The target is histidinol-phosphate transaminase, possibly a single domain of the enzyme.

Target sequence: MQVKDALVGERRRLMAALADVPYLEPYPSHANFILCKVQGRDAKGVKDALANKGIMVRHYAKKELSGFIRISVGKPEHTDALLEALHSI

Starting nanobody, numbered sequentially along the chain: EVQLVESGGGLVQTGGSLRLSCTASGSISISGTMGWYRQVPGTQYELVAGISSSGRTVYEDSVKGRFTISRDNAKNTLYLQMNSLKPEDTGMYYCAGIDRRTGDTSWGQGTQVTVSS

The two are predicted to dock like this:
Amino acid sequence: MQVKDALVGERRRLMAALADVPYLEPYPSHANFILCKVQGRDAKGVKDALANKGIMVRHYAKKELSGFIRISVGKPEHTDALLEALHSI
Amino acid sequence: EVQLVESGGGLVQTGGSLRLSCTASGSISISGTMGWYRQVPGTQYELVAGISSSGRTVYEDSVKGRFTISRDNAKNTLYLQMNSLKPEDTGMYYCAGIDRRTGDTSWGQGTQVTVSS
């Protein structure tokens, strides 16, 4: 399996898992990140809570899409840690 | 294989309206969020309007109040009603959706919207 195919598979797994997080709505995105609308919570608050658990995500920089975070697609271990953190906050 | 197919683009004058449609070609399952994206020159797609499987909507600030996204789940079709069009709305518009169960993302091939002054 080439690195490109592994990343596509991990992106697919992360996307499906994010759809099950009650306060996130993942949206189609072009790059190696997943754009998520944060529902019922403050998006910066989610970013800060994850950072306290050692999980870094980006708050969307442009104002035109307020309330979104960007989650990078990475190694399977990173995905597992991220999902555990998302379900604990 | 199976793709989303956009239609409804065209040339329209400032202040005019267009209605974009996006229908699944074949037996595609879109069970998650869907959205309309436009391509910014030199970059990739930017979300213009999105709709969740439960019907919650989001809009880019520049189109809020002028554009309306909707979906007909029975027809597997996504719509974008574009009113009060401005030259700045000119671009290639793409439909995209997520299959919630698999995490698969589907993209259409785009429809051109051109707004003349």
């Amino acid at each position: 399996m080439q690195v490109k195919d592994a990343l596509v598979g991990e992106r697919r797994r992360l996307m499906a898992a994010l759809a099950d997080v009650p306060y996130l709505e993942p949206y189609p995105s072009h790059a190696n990140f997943i754009l998520c609308k944060v529902q019922g919570r403050d998006a910066k608050g989610v970013k800060d809570a994850l950072a306290n658990k050692g999980i870094m995500v980006r708050h969307y920089a442009k104002k035109e899409l307020s309330g979104f975070i960007r989650i990078s697609v990475g190694k399977p271990e990173h995905t597992d840690a991220l999902l555990e953190a998302l379900h604990s906050i | 294989e199976v793709q989303l197919v956009e239609s409804g683009g065209g040339l329209v004058q400032t202040g005019g309206s267009l209605r974009l449609s996006c229908t699944a070609s074949g037996s595609i399952s879109i069970s998650g969020t869907m959205g309309w994206y436009r391509q910014v020159p030199g970059t990739q797609y930017e979300l213009v309007a999105g709709i969740s499987s439960s019907g919650r909507t989001v809009y880019e600030d520049s189109v809020k109040g002028r554009f309306t996204i909707s979906r007909d789940n029975a027809k597997n079709t996504l719509y974008l009603q574009m009113n009060s069009l401005k030259p700045e709305d000119t671009g290639m518009y793409y439909c995209a959706g997520i299959d919630r169960r698999t995490g698969d993302t589907s993209w259409g091939q785009g429809t051109q919207v051109t707004v003349s002054s």

All structures and outcomes described here come from computation, and none is an experimental measurement.

## Variant 1

Thr33→Ser in CDR1 with Ile98→Val in CDR3 is predicted to be strongly deleterious relative to the starting design, which is the first reference. There, Thr33 hydrogen-bonds to the backbone of target Pro26 and rests against target Tyr27, while Ile98 covers target Met15, Pro26, Tyr27 and Pro28. Each edit removes a methyl group, possibly loosening this patch, but the variant cannot be reliably placed on the target.

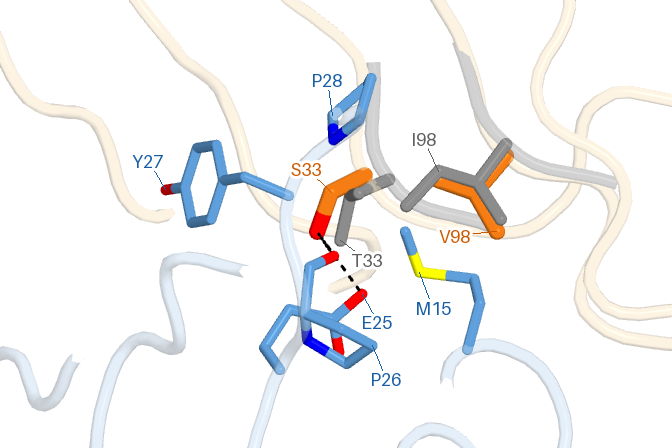
Thr33→Ser and Ile98→Val near target Met15 and Glu25 to Pro28, with old side chains gray, new ones orange and target residues blue. Throughout, dashed lines are the polar contacts of just the one model drawn; the description keeps to bonds found in a majority of the models.

## Variant 2

Thr33→Ser and Ile98→Val, now joined by Val58→Leu in CDR2, underperform in silico. The pose shifts. Ser33 adds a backbone hydrogen bond to target Glu25, and Leu58 trades target Lys37 for the nonpolar Leu35 and Leu65. However, Val98 misses target Pro26 and Tyr27, and binder Leu47 leaves target Tyr27, Leu65 and Phe68. The losses may outweigh the gains.

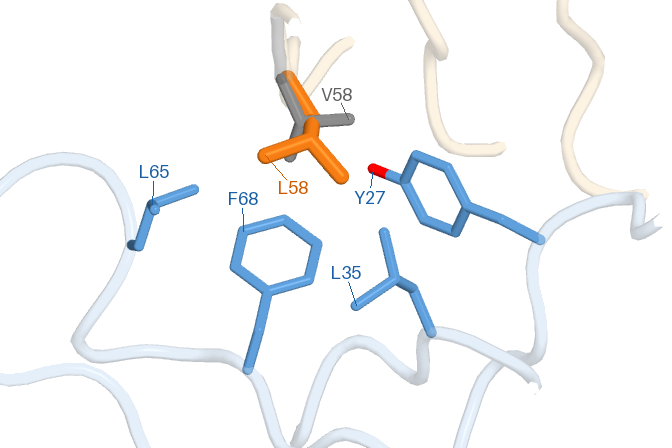
Val58→Leu with target Tyr27, Leu35, Leu65 and Phe68, the old binder laid onto the new pose.

## Variant 3

For Gly50→Met and Ile51→Tyr in CDR2 plus Thr102→Ala in CDR3, the predicted effect is strongly negative. In the reference, binder positions 50 and 51 only graze target Tyr27, and Thr102 is marginally near target Arg12 and Ala16. No dependable complex emerges. Added bulk beside the tyrosine could be responsible, although no edit is tested alone.

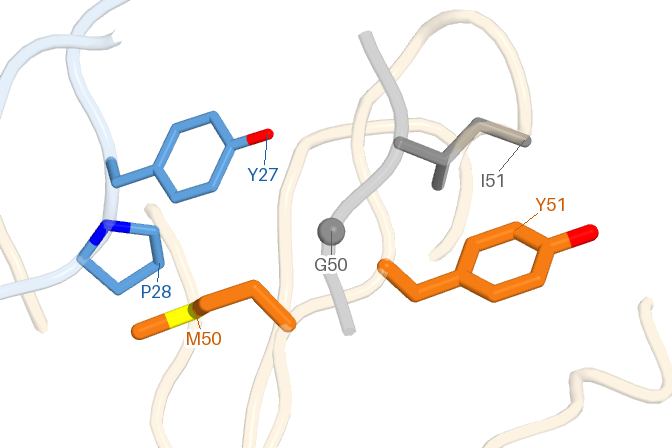
Gly50→Met and Ile51→Tyr near target Tyr27 and Pro28.

## Variant 4

With Ile28→Lys in CDR1 and Arg56→Ser in CDR2, the nanobody is less likely to bind, by the model. Binder position 28 has no persistent contact in either form. Ser56 touches target Lys37 but gives up the arginine's salt bridge to target Glu25. Binder Ser53 gains a hydrogen bond to that glutamate and binder Asp61 pairs with target Lys62, while binder Leu47 loses its hydrophobic contacts. These mixed changes point to no single cause.

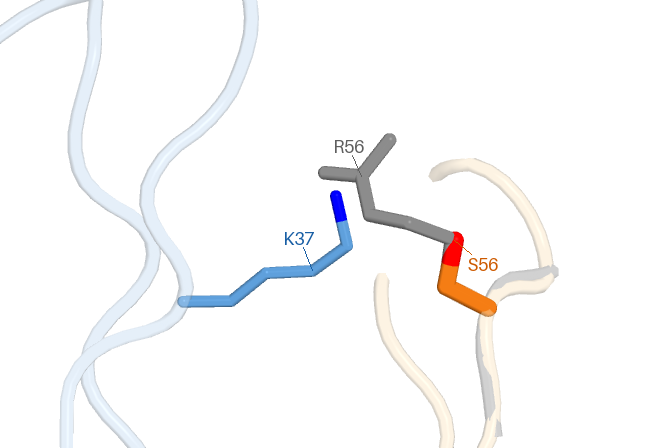
Arg56→Ser beside target Lys37, the old binder laid onto the new pose.

## Variant 5

Thr33→Ser with Val58→Leu is predicted to destabilize the complex severely. Both original residues contact target Tyr27, and Val58 also meets target Lys37 and Phe68. Altering two neighbors of the same ring may unsettle the fit, but the model finds no trustworthy arrangement to inspect.

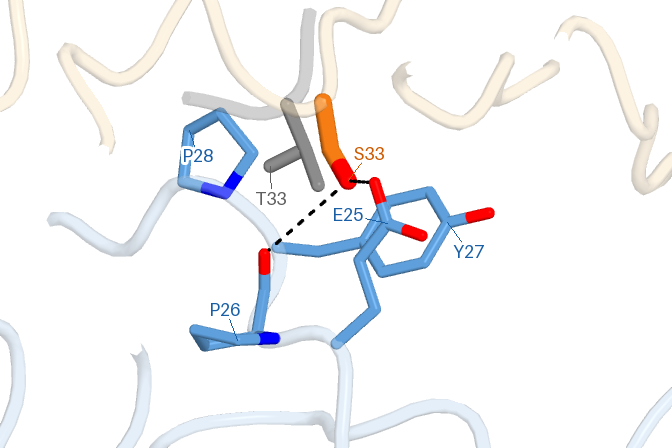
Thr33→Ser near target Glu25, Pro26, Tyr27 and Pro28.

## Variant 6

Val58→Ile, together with Ala96→Met and Gly103→Ser in CDR3, underperforms by a wide margin in silico. Ala96 lies directly against target Pro28, where a methionine may not fit. Val58 contacts target Tyr27, Lys37 and Phe68, and Gly103 skims target Arg12, Met15 and Ala16. All three side chains grow, and the resulting pose is too uncertain to show which matters.

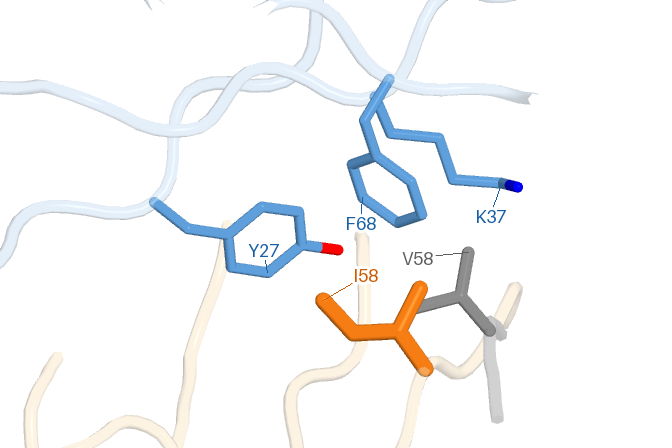
Val58→Ile near target Tyr27, Lys37 and Phe68.

## Variant 7

Arg56→Ser, combined with Asp99→Arg and Thr105→Glu in CDR3, is predicted to be beneficial, and all three edits enter the new reference. Glu105 keeps the threonine's contact with target Pro28 and adds a salt bridge to target Arg11 and a hydrogen bond to the backbone of target Ser29. Binder position 99 has no lasting contact before or after, and Ser56 loses the salt bridge to target Glu25.

Elsewhere, binder Thr33 gains contact with target Glu25 and Pro26, binder Ser52 meets target Lys37, and binder Leu47 disengages. The longer, charged side chain at 105 is a plausible source of the gain, though it is not isolated.

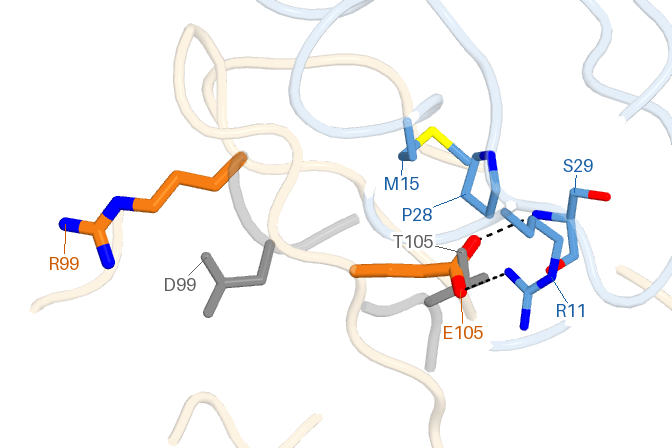
Thr105→Glu and Asp99→Arg with target Arg11, Met15, Pro28 and Ser29.

## Variant 8

The predicted effect of Ser53→Val in CDR2 and Ala96→Pro is sharply negative. Ser53 hydrogen-bonds to target Glu25 through both backbone and side chain, and valine lacks the hydroxyl for the second bond. Proline at 96 could distort the binder backbone next to target Pro28. Both explanations are tentative, since no credible binding mode is found.

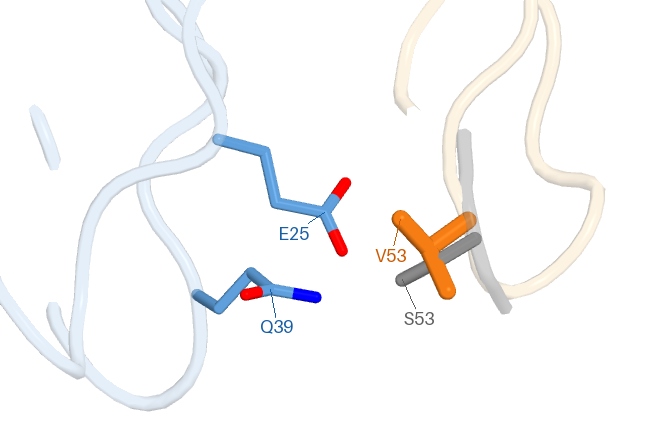
Ser53→Val near target Glu25 and Gln39.

## Variant 9

Ile28→Lys with Val58→Leu is predicted to stabilize the complex, and both edits are carried forward in the reference. Val58 now reaches only target Phe68, whereas the longer leucine also extends to the helical target residues Glu64 and Leu65. Binder Ile98 gains contact with target Pro26. As Lys28 stays out of the interface, better coverage by Leu58 is the likelier explanation. The same leucine accompanies losses in variants 2 and 5, so any benefit appears to depend on the surrounding sequence.

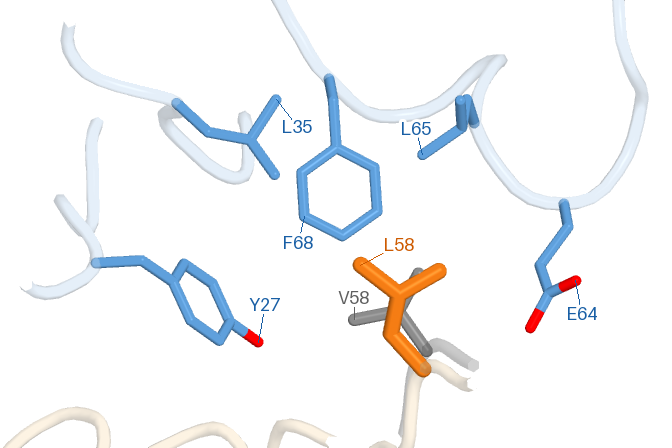
Val58→Leu with target Tyr27, Leu35, Glu64, Leu65 and Phe68.

## Variant 10

Ile51→Leu and Ser52→Leu, both in CDR2, make binding much less likely, by the model. Binder position 51 remains at the fringe of target Tyr27. Leu52 retains the serine's contact with target Lys37 and adds target Glu25 and Tyr27, while binder Thr33 exchanges its close fit against target Glu25 and Pro26 for a hydrogen bond to Glu25. A bulky nonpolar group between two charged residues may be a poor match despite its extra contacts.

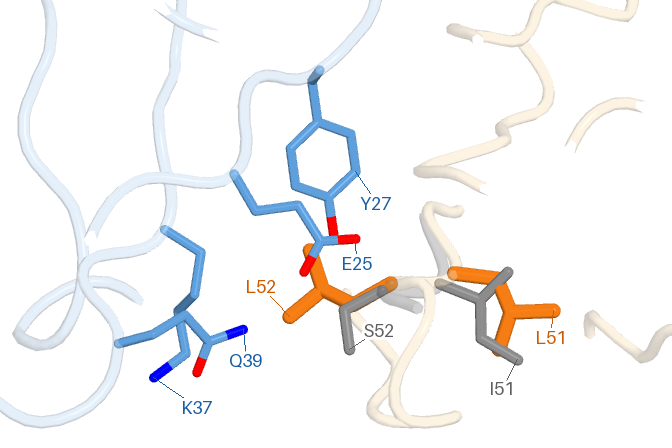
Ser52→Leu and Ile51→Leu with target Glu25, Tyr27, Lys37 and Gln39.

## Variant 11

Lys28→Ile, Ile98→Val and Arg99→Met are together predicted to be neutral, leaving the reference unchanged. Val98 loses target Pro26 but holds Met15, Tyr27 and Pro28, and Met99 only brushes target Ala19. New backbone hydrogen bonds, from binder Ser52 to target Tyr27 and binder Arg101 to target Ala19, may compensate. The result suggests that neither Lys28 nor Arg99 of the binder is essential.

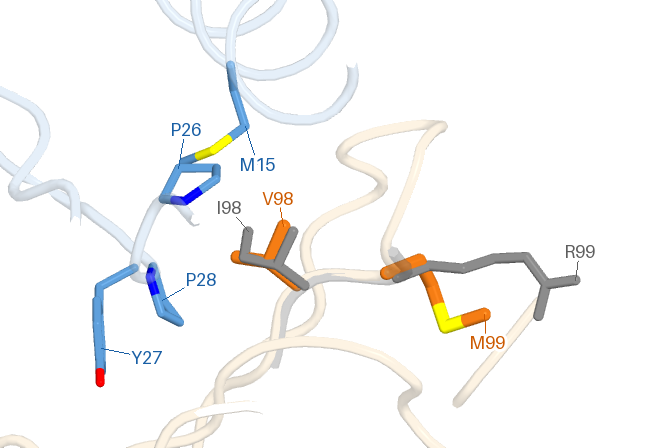
Ile98→Val and Arg99→Met with target Met15, Pro26, Tyr27 and Pro28.

## Variant 12

Thr33→Ser and Ile98→Val, applied to the current reference, perform about as well as it does in silico and are not adopted. Both smaller side chains lose nonpolar contact with target Pro26. Ser33 preserves the hydrogen bond to that residue's backbone and gains a backbone bond to target Glu25, and binder Ser52 gains one to target Tyr27. This pair is very costly in variant 1, so the intervening edits seem to make the interface more tolerant.

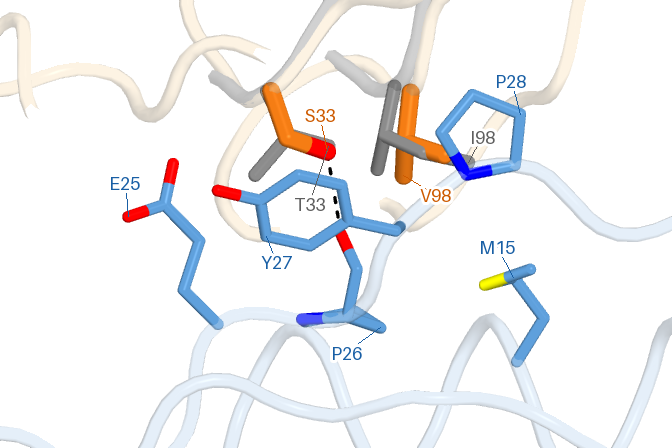
Thr33→Ser and Ile98→Val with target Met15 and Glu25 to Pro28.

## Variant 13

Ser52→Tyr with Leu58→Ala is predicted to be highly deleterious. The first edit puts a large ring where serine sits against target Lys37, and the second removes most of the side chain covering target Glu64, Leu65 and Phe68. Crowding, lost hydrophobic contact or both could explain why the model cannot settle on a complex.

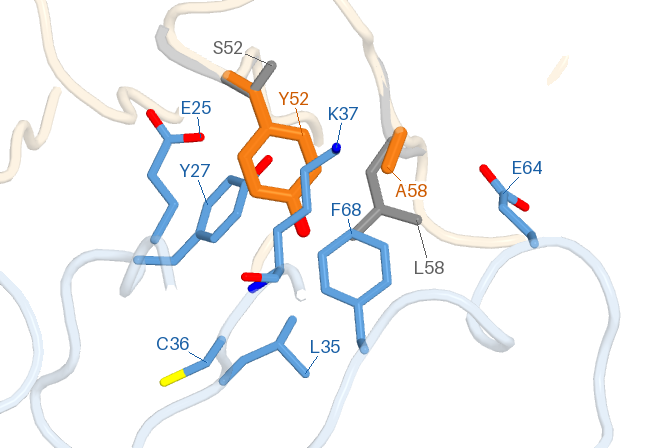
Ser52→Tyr and Leu58→Ala near target Glu25, Tyr27, Lys37, Glu64 and Phe68, the variant laid onto the earlier design's pose.

## Variant 14

Ser56→Ile, Leu58→Val and Ile98→Leu have a negative predicted effect. Ile56 makes firmer contact with target Lys37 than serine does, but Val58 retreats from target Glu64 and Leu65 to touch only Phe68, and Leu98 loses target Tyr27. A backbone hydrogen bond from binder Ser52 to target Tyr27 and a contact between binder Glu105 and target Met15 apparently do not make up for the reduced coverage.

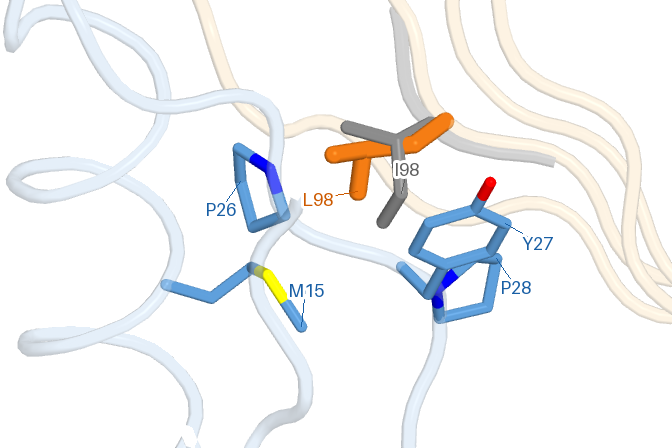
Ile98→Leu with target Met15, Pro26, Tyr27 and Pro28.

## Variant 15

Ser52→Asn and Tyr59→Ser in CDR2, with Arg101→Pro in CDR3, underperform in silico. Asn52 keeps contact with target Lys37 and adds a hydrogen bond to target Glu25. Binder position 59 stays off the target, and position 101 remains peripheral to target Ala16, Ala19 and Asp20. Binder Arg100 gains a hydrogen bond to the Ala19 backbone, while binder Ile98 loses target Pro26. The contacts do not clearly account for the decline.

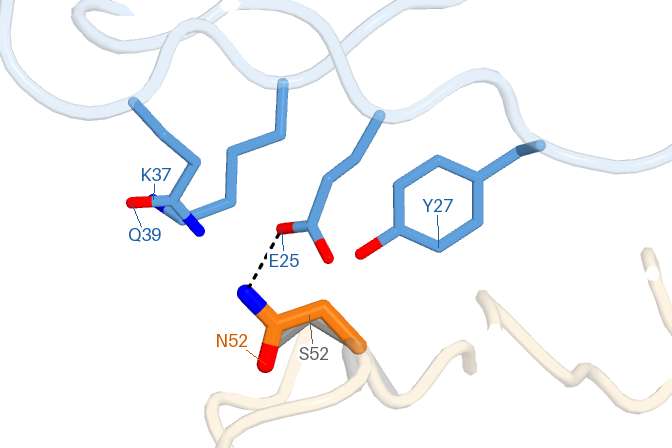
Ser52→Asn with target Glu25, Tyr27, Lys37 and Gln39.

## Variant 16

Leu58→Ile, Arg101→Ser and Glu105→Asp are predicted to destabilize the complex greatly. Ile58 keeps target Leu65 and Phe68 but misses Glu64, and Ser101 loses the arginine's slight contacts. Asp105 stays against target Pro28 but no longer hydrogen-bonds to the backbone of target Ser29, presumably because it is one methylene shorter. Binder Thr33 and Ile98 also lose nonpolar contact with target Pro26. Preserving charge or hydrophobicity seems insufficient when reach changes.

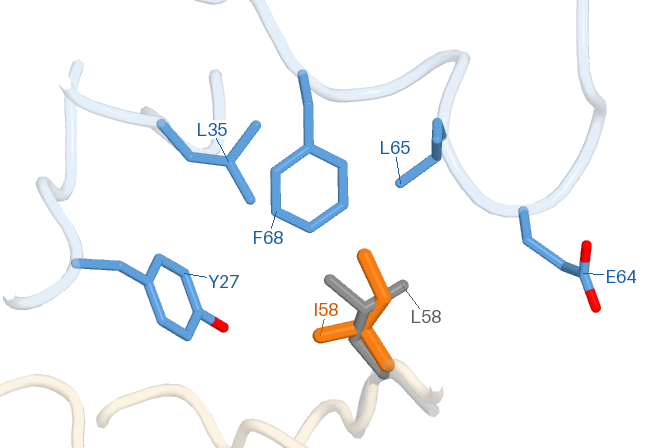
Leu58→Ile with target Tyr27, Leu35, Glu64, Leu65 and Phe68.

## Variant 17

A nanobody carrying Gly32→Asp in CDR1, Gly50→Arg and Thr102→Ser is far less likely to bind, by the model. Gly32 has no regular target contact, Gly50 grazes target Tyr27, and Thr102 skims target Ala16 and Ala19. Its position on the target is unresolved. As in variant 3, a long side chain at 50 may lack room, although replacing Gly32 could also alter the loop's shape.

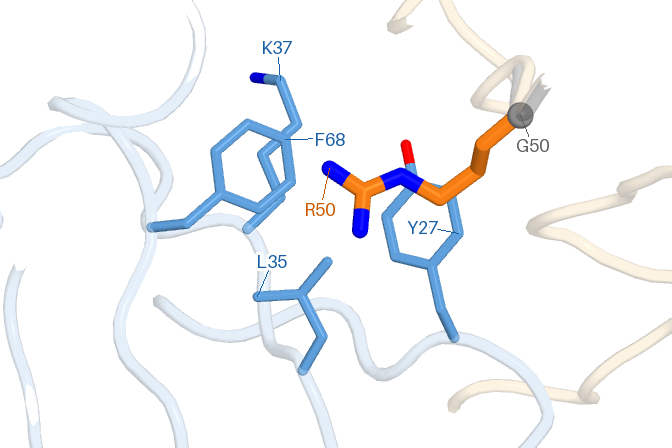
Gly50→Arg near target Tyr27, Leu35, Lys37 and Phe68, the variant laid onto the earlier design's pose.

## Variant 18

Leu58→Val with Glu105→Phe has a large negative predicted effect. Valine shortens the side chain that spans target Glu64, Leu65 and Phe68, and phenylalanine cannot supply the glutamate's hydrogen bond to target Ser29. Two separate parts of the interface may therefore suffer at once, but no reliable structure is available to confirm this.

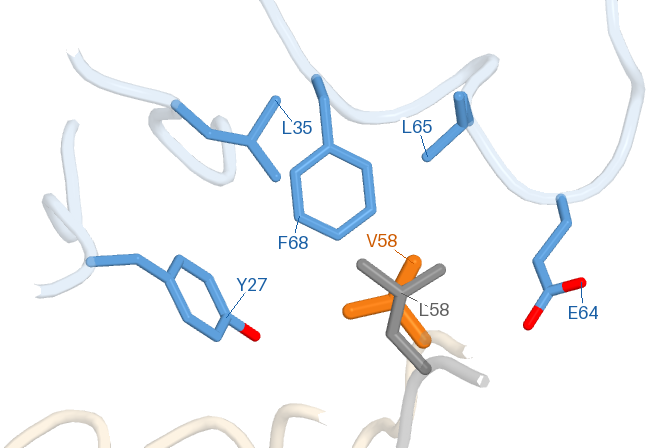
Leu58→Val near target Tyr27, Leu35, Glu64, Leu65 and Phe68.

## Final design and target preferences

Variant 9 is the best design overall, carrying Ile28→Lys, Arg56→Ser, Val58→Leu, Asp99→Arg and Thr105→Glu. It far outperforms the starting nanobody in silico, and its interface is modelled with moderate confidence.

Final sequence: EVQLVESGGGLVQTGGSLRLSCTASGSKSISGTMGWYRQVPGTQYELVAGISSSGSTLYEDSVKGRFTISRDNAKNTLYLQMNSLKPEDTGMYYCAGIRRRTGDESWGQGTQVTVSS

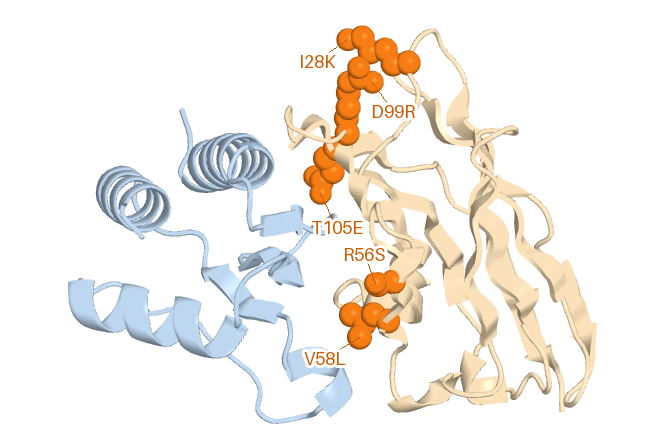
The whole final complex, with the target pale blue, the binder pale orange and side chains that differ from the start as orange spheres.

The predictions favor a close fit around the target segment from Glu25 to His30. Binder Tyr37, Ala96, Ile98, Glu105 and Trp107 surround target Pro28, and binder Tyr45 and Trp107 meet target His30. Hydrogen bonds run from binder Thr33, Tyr37 and Glu105 to the target backbone at Pro26, Pro28 and Ser29, respectively, and from binder Ser53 to target Glu25.

On the binder, the favored choices are a small hydroxyl side chain at 33 and 53, isoleucine or, in the later background, valine at 98, and glutamate at 105. That glutamate's reach to target Ser29 may matter more than its salt bridge to target Arg11, which is absent from the final model. At a second patch, leucine is preferred at binder position 58 to cover target Glu64, Leu65 and Phe68, flanked by salt bridges from binder Asp61 to target Lys62 and from binder Lys64 to target Glu64.

The predictions argue against enlarging binder Gly50, Ser52 or Ala96, removing the hydroxyl of Ser53, or replacing Leu58 or Glu105 with the alternatives tried. Because every variant combines edits, these preferences are inferences, and each may depend on the rest of the sequence.